Designing a small binder for phosphoglycerate mutase

How do you cover a patch of protein that is both oily and charged? This site on phosphoglycerate mutase from Rhodospirillales mixes aromatic rings with arginines and glutamates. A binder has to shield the rings from water without leaving polar groups stranded. Here a script swaps several residues per round in a 65-residue minibinder, always working from the best design so far, called the template. All structures and binding effects come from computer prediction, and none from experiment.

Target sequence: MTVVPKRWWWVRHAPVAGADGRLYGQLDVACETGDGDAFRALAAGLPREAAWFVSPLRRTQQTLAAIGAQRALPVPTARIEPAFAEQHFGRWQGRSWPEMQAADPALYEAFWRNPTRTAPPGGESFLAQMRRTERAITRLSATTAETDLVCVAHAGTIRSAVALALNLTPETALALVIDNLSITRLEFVEDGLLHSHGGSWRVRTVNQPGRCLADWSSARPAC

Starting binder: SKEEEDQAQIDFFRRFLKSKLKRESKAADEDFDDGDADEINELVDSLSDEQVFALLKMYQEQFQN

This is the structural model for those sequences.
Amino acid sequence: MTVVPKRWWWVRHAPVAGADGRLYGQLDVACETGDGDAFRALAAGLPREAAWFVSPLRRTQQTLAAIGAQRALPVPTARIEPAFAEQHFGRWQGRSWPEMQAADPALYEAFWRNPTRTAPPGGESFLAQMRRTERAITRLSATTAETDLVCVAHAGTIRSAVALALNLTPETALALVIDNLSITRLEFVEDGLLHSHGGSWRVRTVNQPGRCLADWSSARPAC
Amino acid sequence: SKEEEDQAQIDFFRRFLKSKLKRESKAADEDFDDGDADEINELVDSLSDEQVFALLKMYQEQFQN
Repeated sequence: MTVVPKRWWWVRHAPVAGADGRLYGQLDVACETGDGDAFRALAAGLPREAAWFVSPLRRTQQTLAAIGAQRALPVPTARIEPAFAEQHFGRWQGRSWPEMQAADPALYEAFWRNPTRTAPPGGESFLAQMRRTERAITRLSATTAETDLVCVAHAGTIRSAVALALNLTPETALALVIDNLSITRLEFVEDGLLHSHGGSWRVRTVNQPGRCLADWSSARPAC
Repeated sequence: SKEEEDQAQIDFFRRFLKSKLKRESKAADEDFDDGDADEINELVDSLSDEQVFALLKMYQEQFQN
């Protein structure tokens, strides 16, 4: 019996390099890593010892590398978790919202009527992303030896993690704002020890700005 | 052009808001009638194009990359 919770530290990757209002999904675009102050603040807010995870998409790996450059101790080799990839938007990937509307107005309207459960052509729904993310979180909570798990991932992935912790519907999960370089902290306690009806999660923070810690030296926090 | 694309987005979203609000109100109230629908149309039509566009951006942000 373990009385120490598994502590999940979710980091959303840095902003997409050259972002232009397009929907990227699983396109393997790079992120911006030049704001050393932001990465220094973020690194200071993360545990010194942890298991480290990234998605297969390079923007999460580049973000982790930039965090690592700010640390006195090296980051251990991160594990790539395929289930933590962002939602696959199929043929909408690389397109702007106006381009998607113009290309297929009926599908565009249908998507907005049910955005969590409608899969873009050749892609997956947000609900499908939630299901694969939840399975991976459940598995890793049970099998990871380290107490602290740091995961650099995507907004949809992190919304899915919070949804698991709070038993949210997919629709409610979309209401969550998850900013680039934010930290979301979730704690898992197995065996129903936390709640009488088998609840296993505590939510410590959602969308905590990493840069807010860097501003402690000023008279007014940016938060 | 970008102006034409933005206007097409705004025009769609104004129609979407009207449809969404009517559907949700009808589901919540069995006595929903044409007068209630007209009030929703008037509410949404009272929003400027800039306000409609700002709401659209909030909806799009649900799918941040």

At the start, the binder's helix 1 sets Q9 against target W97, P98, Q101 and Y108, while F12 and F16 lean on target W112. From helix 3, Y59 and Q60 also meet W112, and F63 sits among target F89, W97, F111, W112, P115 and L174. Residues numbered above 65 are always the target's, and lower numbers are the binder's unless marked otherwise.

1. What happens with Q9M and R15K in helix 1, plus Q60M and F63M in helix 3? Computed binding goes down sharply, and the binder cannot be placed reliably. Methionine cannot reproduce Q9's hydrogen bonds to Q101 and Y108, or offer F63's flat ring to the aromatic pocket. Either loss could matter, as could altering R15's salt bridge to E109.

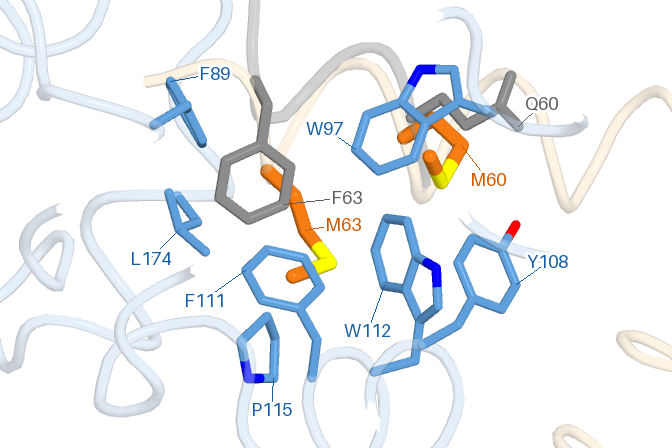
F63M and Q60M laid onto the template's pose near target W97, F111 and W112, with old side chains gray, new ones orange and target residues blue. Only one of the repeated predictions is pictured each time, with dashes for its possible hydrogen bonds; the text follows the consensus of the predictions, so the two can differ.

2. How do A8L, F12N and Y59F fare? They give a much poorer predicted binder with no trustworthy placement. F12 had covered Y108, E109 and W112, and a small, polar asparagine is probably a weak substitute. The other swaps enlarge a residue that only grazed Q101 and remove a hydroxyl from a ring beside W112.

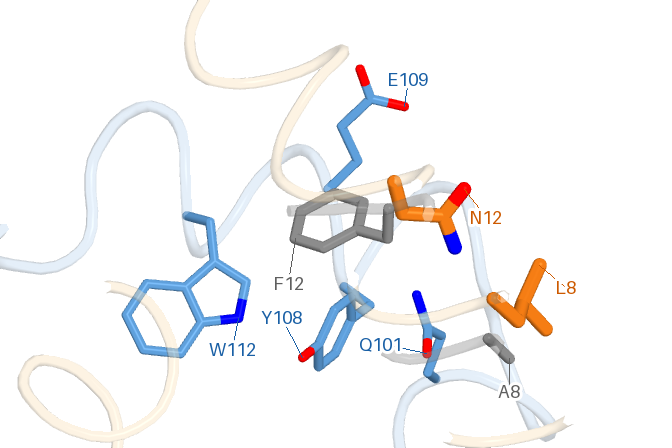
F12N and A8L beside target Q101, Y108, E109 and W112.

3. What about F16I, R23E and Y59M? Computed binding goes up, and this becomes the template. In helix 1, R23 had brushed the like-charged R113, whereas E23 forms a salt bridge with it. I16 and M59 both keep contact with W112. New hydrogen bonds link S19 to R113, K20 to the R113 backbone and Q62 to the L176 backbone. The charge reversal is an appealing explanation, though it is not tested alone.

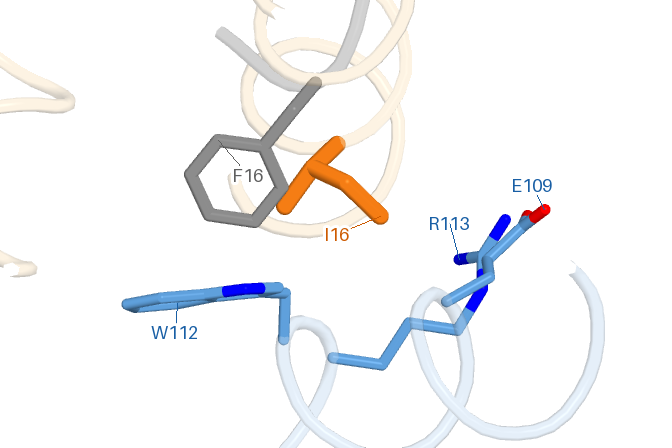
F16I with target E109, W112 and R113.

4. Where do A8F, S19L, K20S and M59Y lead? To a poorer predicted binder. Leucine cannot make S19's hydrogen bond to R113, and the short S20 loses the lysine's bond to that residue's backbone. F8 only skims Q101, while Y59 still meets W112. The lost polar links may explain the decline, though the tyrosine could contribute.

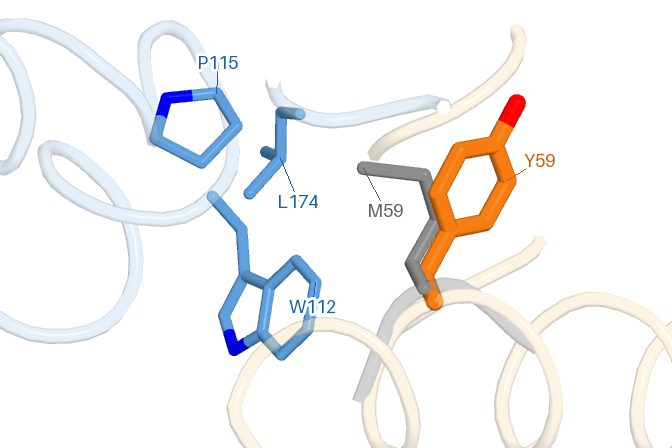
M59Y near target W112, P115 and L174.

5. What comes of Q9M, F12R, I16A and F63W? Computed binding stays about level, so the template is kept. W63 fills the same pocket and also reaches F126. R12 on the binder lies along Y108 and pairs with E109, and M9 trades hydrogen bonds for packing. Meanwhile S19, K20 and E23 lose their polar links to R113, so gains and losses may cancel.

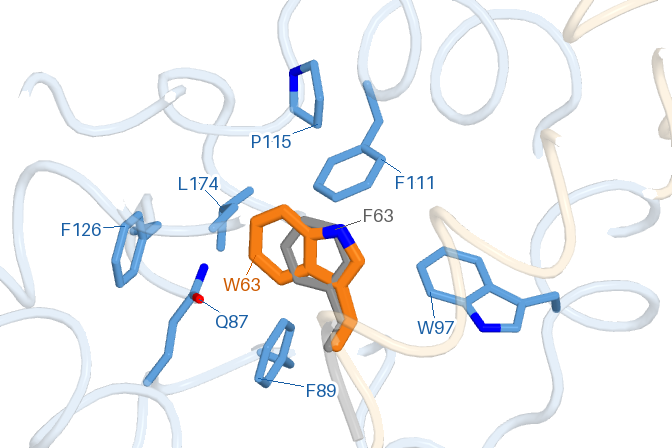
F63W among target F89, W97, F111, F126 and L174.

6. And A8Q, F12Y, K20V and Q60F? Computed binding falls steeply, leaving the binder's position uncertain. Valine has no side-chain donor to replace K20's hydrogen bond. Phenylalanine might seem a natural partner for W97 and W112, but its rigid ring may not fit where Q60 does.

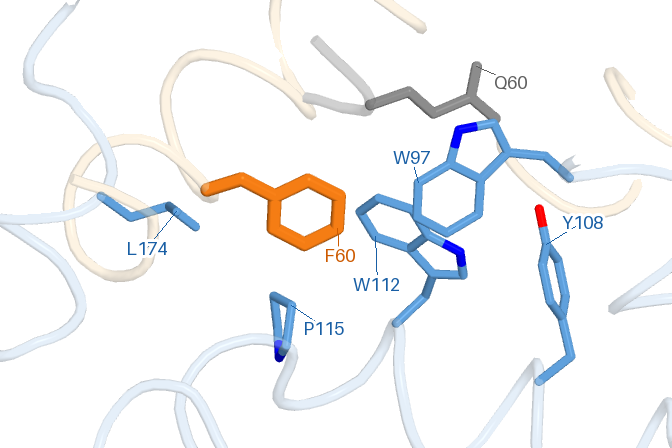
Q60F laid onto the template's pose, near target W97, Y108 and W112.

7. What if helix 1 takes Q9L, R15K and E23R? The result is a far poorer predicted binder, with no dependable pose. All three positions had polar partners: Q101 and Y108 for Q9, E109 for R15, and R113 for E23. Leucine's side chain cannot hydrogen-bond, and R23 would again set positive charge near R113, both plausible costs.

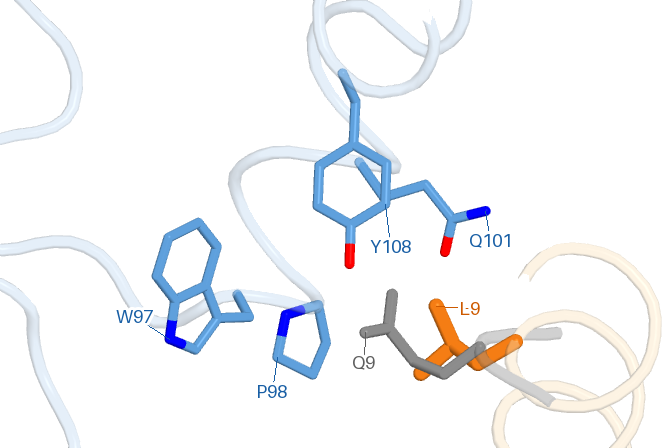
Q9L beside target W97, P98, Q101 and Y108.

8. How does the design respond to E5L, K20Q and Q62W? Computed binding goes down. L5 rests on P98 as E5 did, but Q20 loses the hydrogen bond to R113's backbone. Near the end of helix 3, W62 still touches L174 but gives up glutamine's bonds to the L174 and L176 backbone. A new bond from N65 to the backbone of target R22 apparently does not compensate.

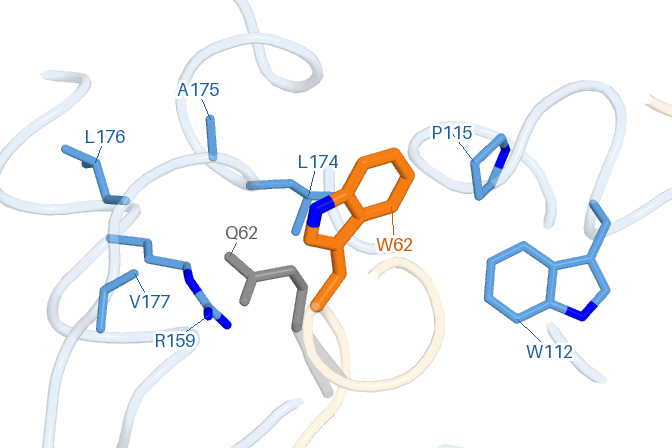
Q62W with target R159, L174, A175 and L176.

9. What do A8G, I16K and Q60M do? They make a much poorer predicted binder whose placement is unresolved. Lysine brings a charge to where I16 lay against W112, glycine tends to loosen helices, and methionine removes the amide beside W97 and W112. Any of these might be responsible.

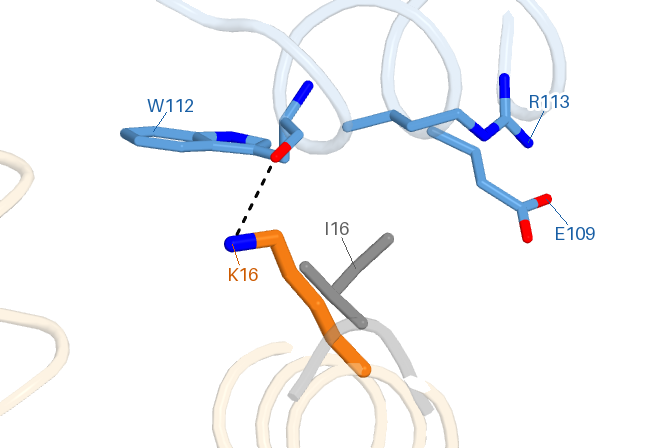
I16K near target E109, W112 and R113.

10. What follows from A8N, S19I and Q64A? This is a better predicted binder and the new template. I19 replaces a hydrogen bond to R113 with packing, which suits the greasy stem of an arginine, and L56 now meets W112. N8 makes no lasting contact, and in the tail A64 loses a backbone hydrogen bond to target R12. The added packing may outweigh the lost bonds.

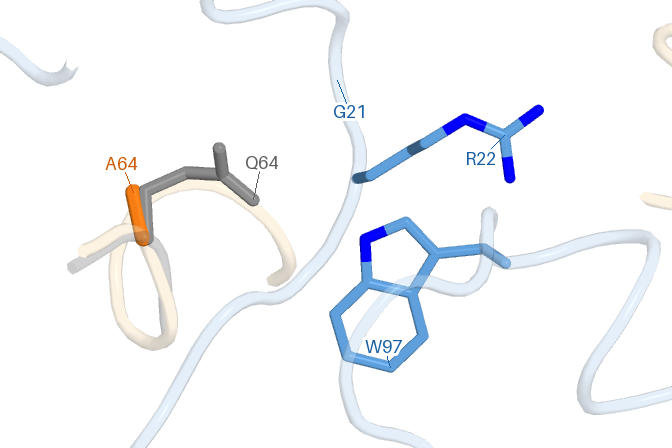
Q64A beside target G21, R22 and W97.

11. How about E23D, D31G, Q60R and A64Q? Computed binding drops. D23 keeps the salt bridge to R113, R60 still lies against W97 and W112, and neither loop swap makes a firm contact. The cost may be indirect, since K20 loses its bond to R113, Q62 its bond to L176, and L56 its contact with W112.

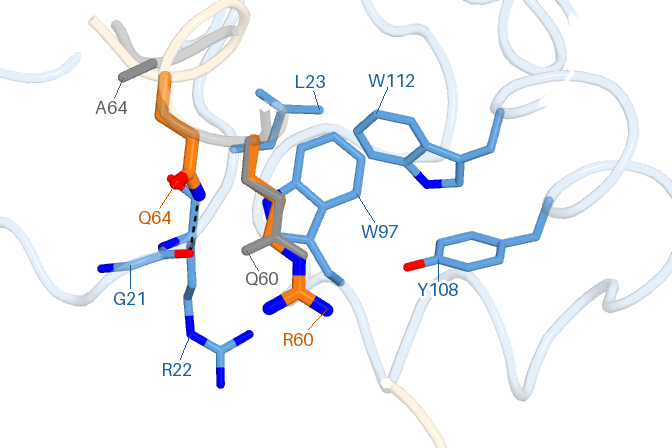
A64Q and Q60R with target R22, L23, W97 and W112.

12. What is the effect of F12D, R15Q, I16V and K20Y? Computed binding goes far down, and helix 1 moves to a different patch. Positions 12 and 16 leave W112, with D12 landing beside the like-charged E171 and V16 on T172, L174 and A175. The salt bridges to E109 and R113 vanish. Placing an acid where F12 faced E109 may help drive the move.

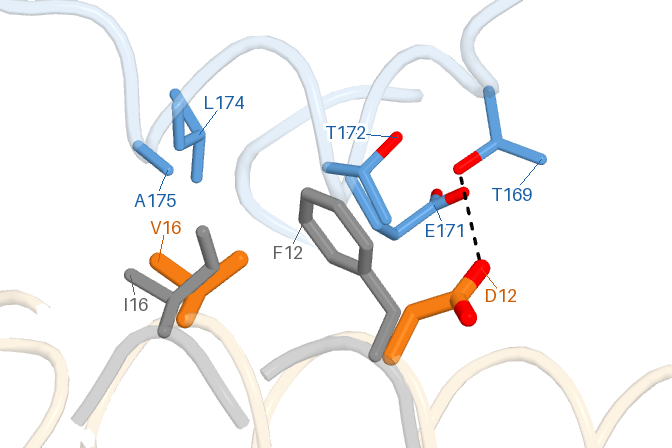
F12D and I16V near target E171, T172 and L174, with the old binder laid onto the new pose.

13. Where do E5D, F12V, M59A and Q60A take the design? It becomes a much poorer predicted binder. V12 reaches only Y108, giving up E109 and W112. D5, A59 and A60 keep their partners, but with smaller side chains. Thinner coverage of the target's tryptophans is a likely cause, since touching a ring is not the same as burying it.

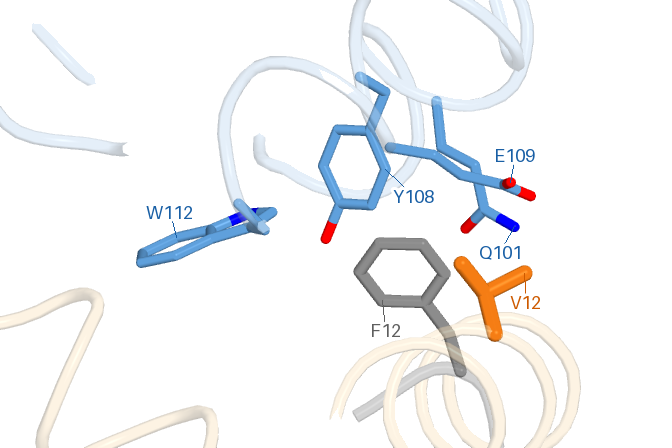
F12V beside target Y108, E109 and W112.

14. What do K20W, Q62E and N65L bring? Computed binding goes down, despite some attractive contacts. W20 settles against W112 and P115, and E62 forms a salt bridge with R159. However, E62 cannot donate glutamine's hydrogen bonds to the L174 and L176 backbone, and the terminal L65 loses bonds to target H13, Y24 and G25. Those losses may be the larger effect.

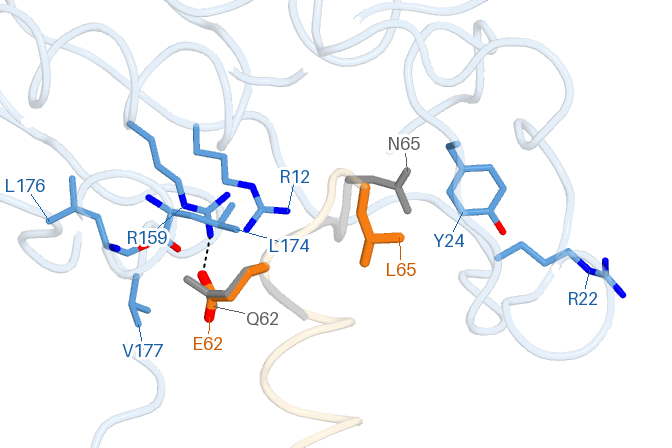
N65L and Q62E with target R12, Y24, R159 and L174.

15. How do K20R, D31G, L55I and E61S turn out? Computed binding rises, and all four enter the template. R20 lies against R113 and hydrogen-bonds to W112's backbone, whereas lysine bonded to R113's. G31 and I55 have no stable target contact, and S61 only brushes R159. R20 is the most visible gain, but the L56 contact with W112 and the Q62 bond to L176 disappear, so contacts explain this only partly.

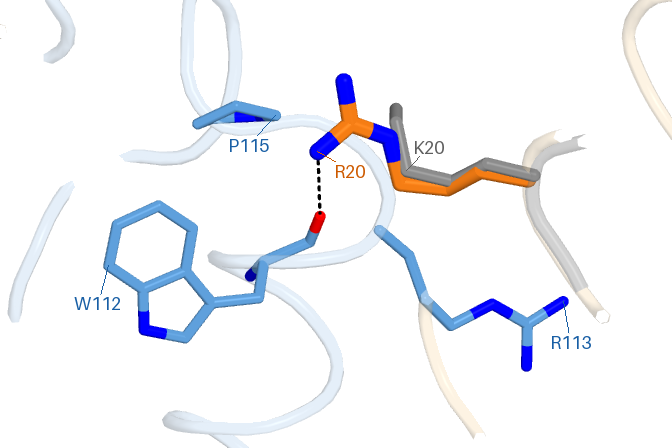
K20R near target W112, R113 and P115.

16. What happens under I19S, R20K and M59Y? Computed binding goes down a long way. S19 and K20 recover their earlier hydrogen bonds to R113 but give up packing on it. Y59 meets W112, while I16 no longer does. As in round 4, returning to tyrosine accompanies a decline, hinting that flexible methionine better lets both helices share W112.

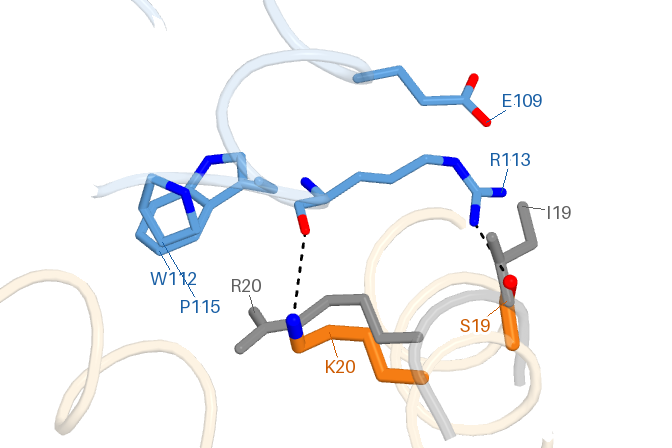
R20K and I19S with target E109, W112 and R113.

17. And what of Q9Y, M59S and Q62M? They yield a far poorer predicted binder that cannot be positioned with confidence. Tyrosine adds bulk where Q9 bonded to Q101 and Y108, serine offers W112 little surface, and methionine lacks the amide that reached L174's backbone. Their separate costs are unknown.

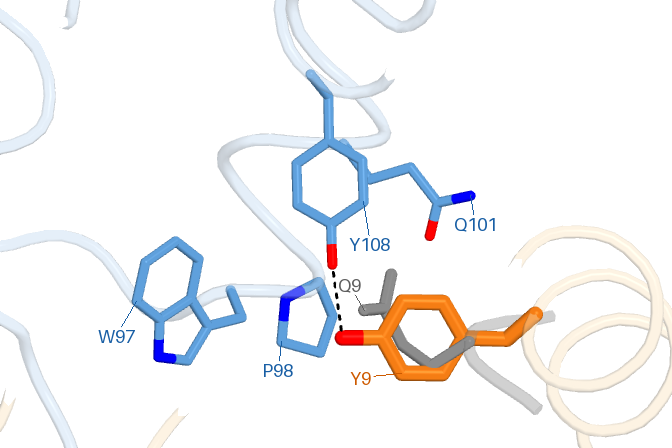
Q9Y among target W97, P98, Q101 and Y108.

The best design is the template from round 15, a far better predicted binder than the start, with a confidently modelled interface. It carries F16I, R23E and Y59M from round 3, A8N, S19I and Q64A from round 10, and K20R, D31G, L55I and E61S from round 15.

Final binder: SKEEEDQNQIDFFRRILKIRLKEESKAADEGFDDGDADEINELVDSLSDEQVFAILKMMQSQFAN

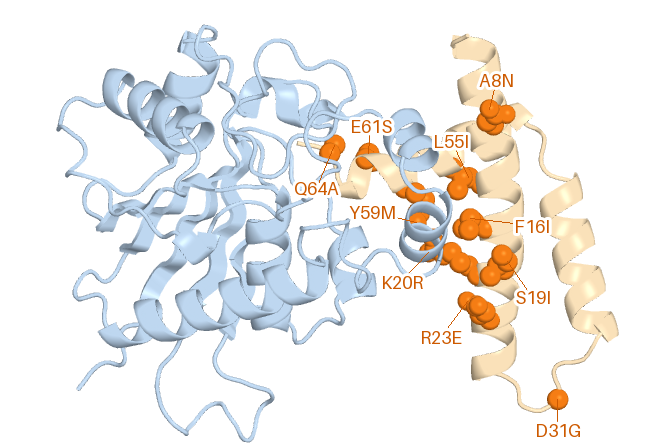
The whole final complex, with the target pale blue, the binder pale orange and side chains that differ from the start as orange spheres.

So what does this target want? Every round combines swaps, so the preferences at single positions are inferences. The predictions favor surrounding target W112 from both helices, with F12, I16, M59 and Q60, and filling the neighboring pocket with a large aromatic at 63. Arginine at 12 and tryptophan at 63 are tolerated in one combination, whereas every design replacing Q60 is a poorer predicted binder.

Around that core, the predictions favor matched charges, with R15 facing target E109 and E23 facing target R113, while I19 and R20 pack against that same arginine. They also favor amides at 9, 62 and 65, which hydrogen-bond to target Q101 and Y108 and to the backbone of target L174 and Y24. They disfavor small or acidic residues at 12, lysine at 16, positive charge at 23, and either tiny or aromatic side chains at 59.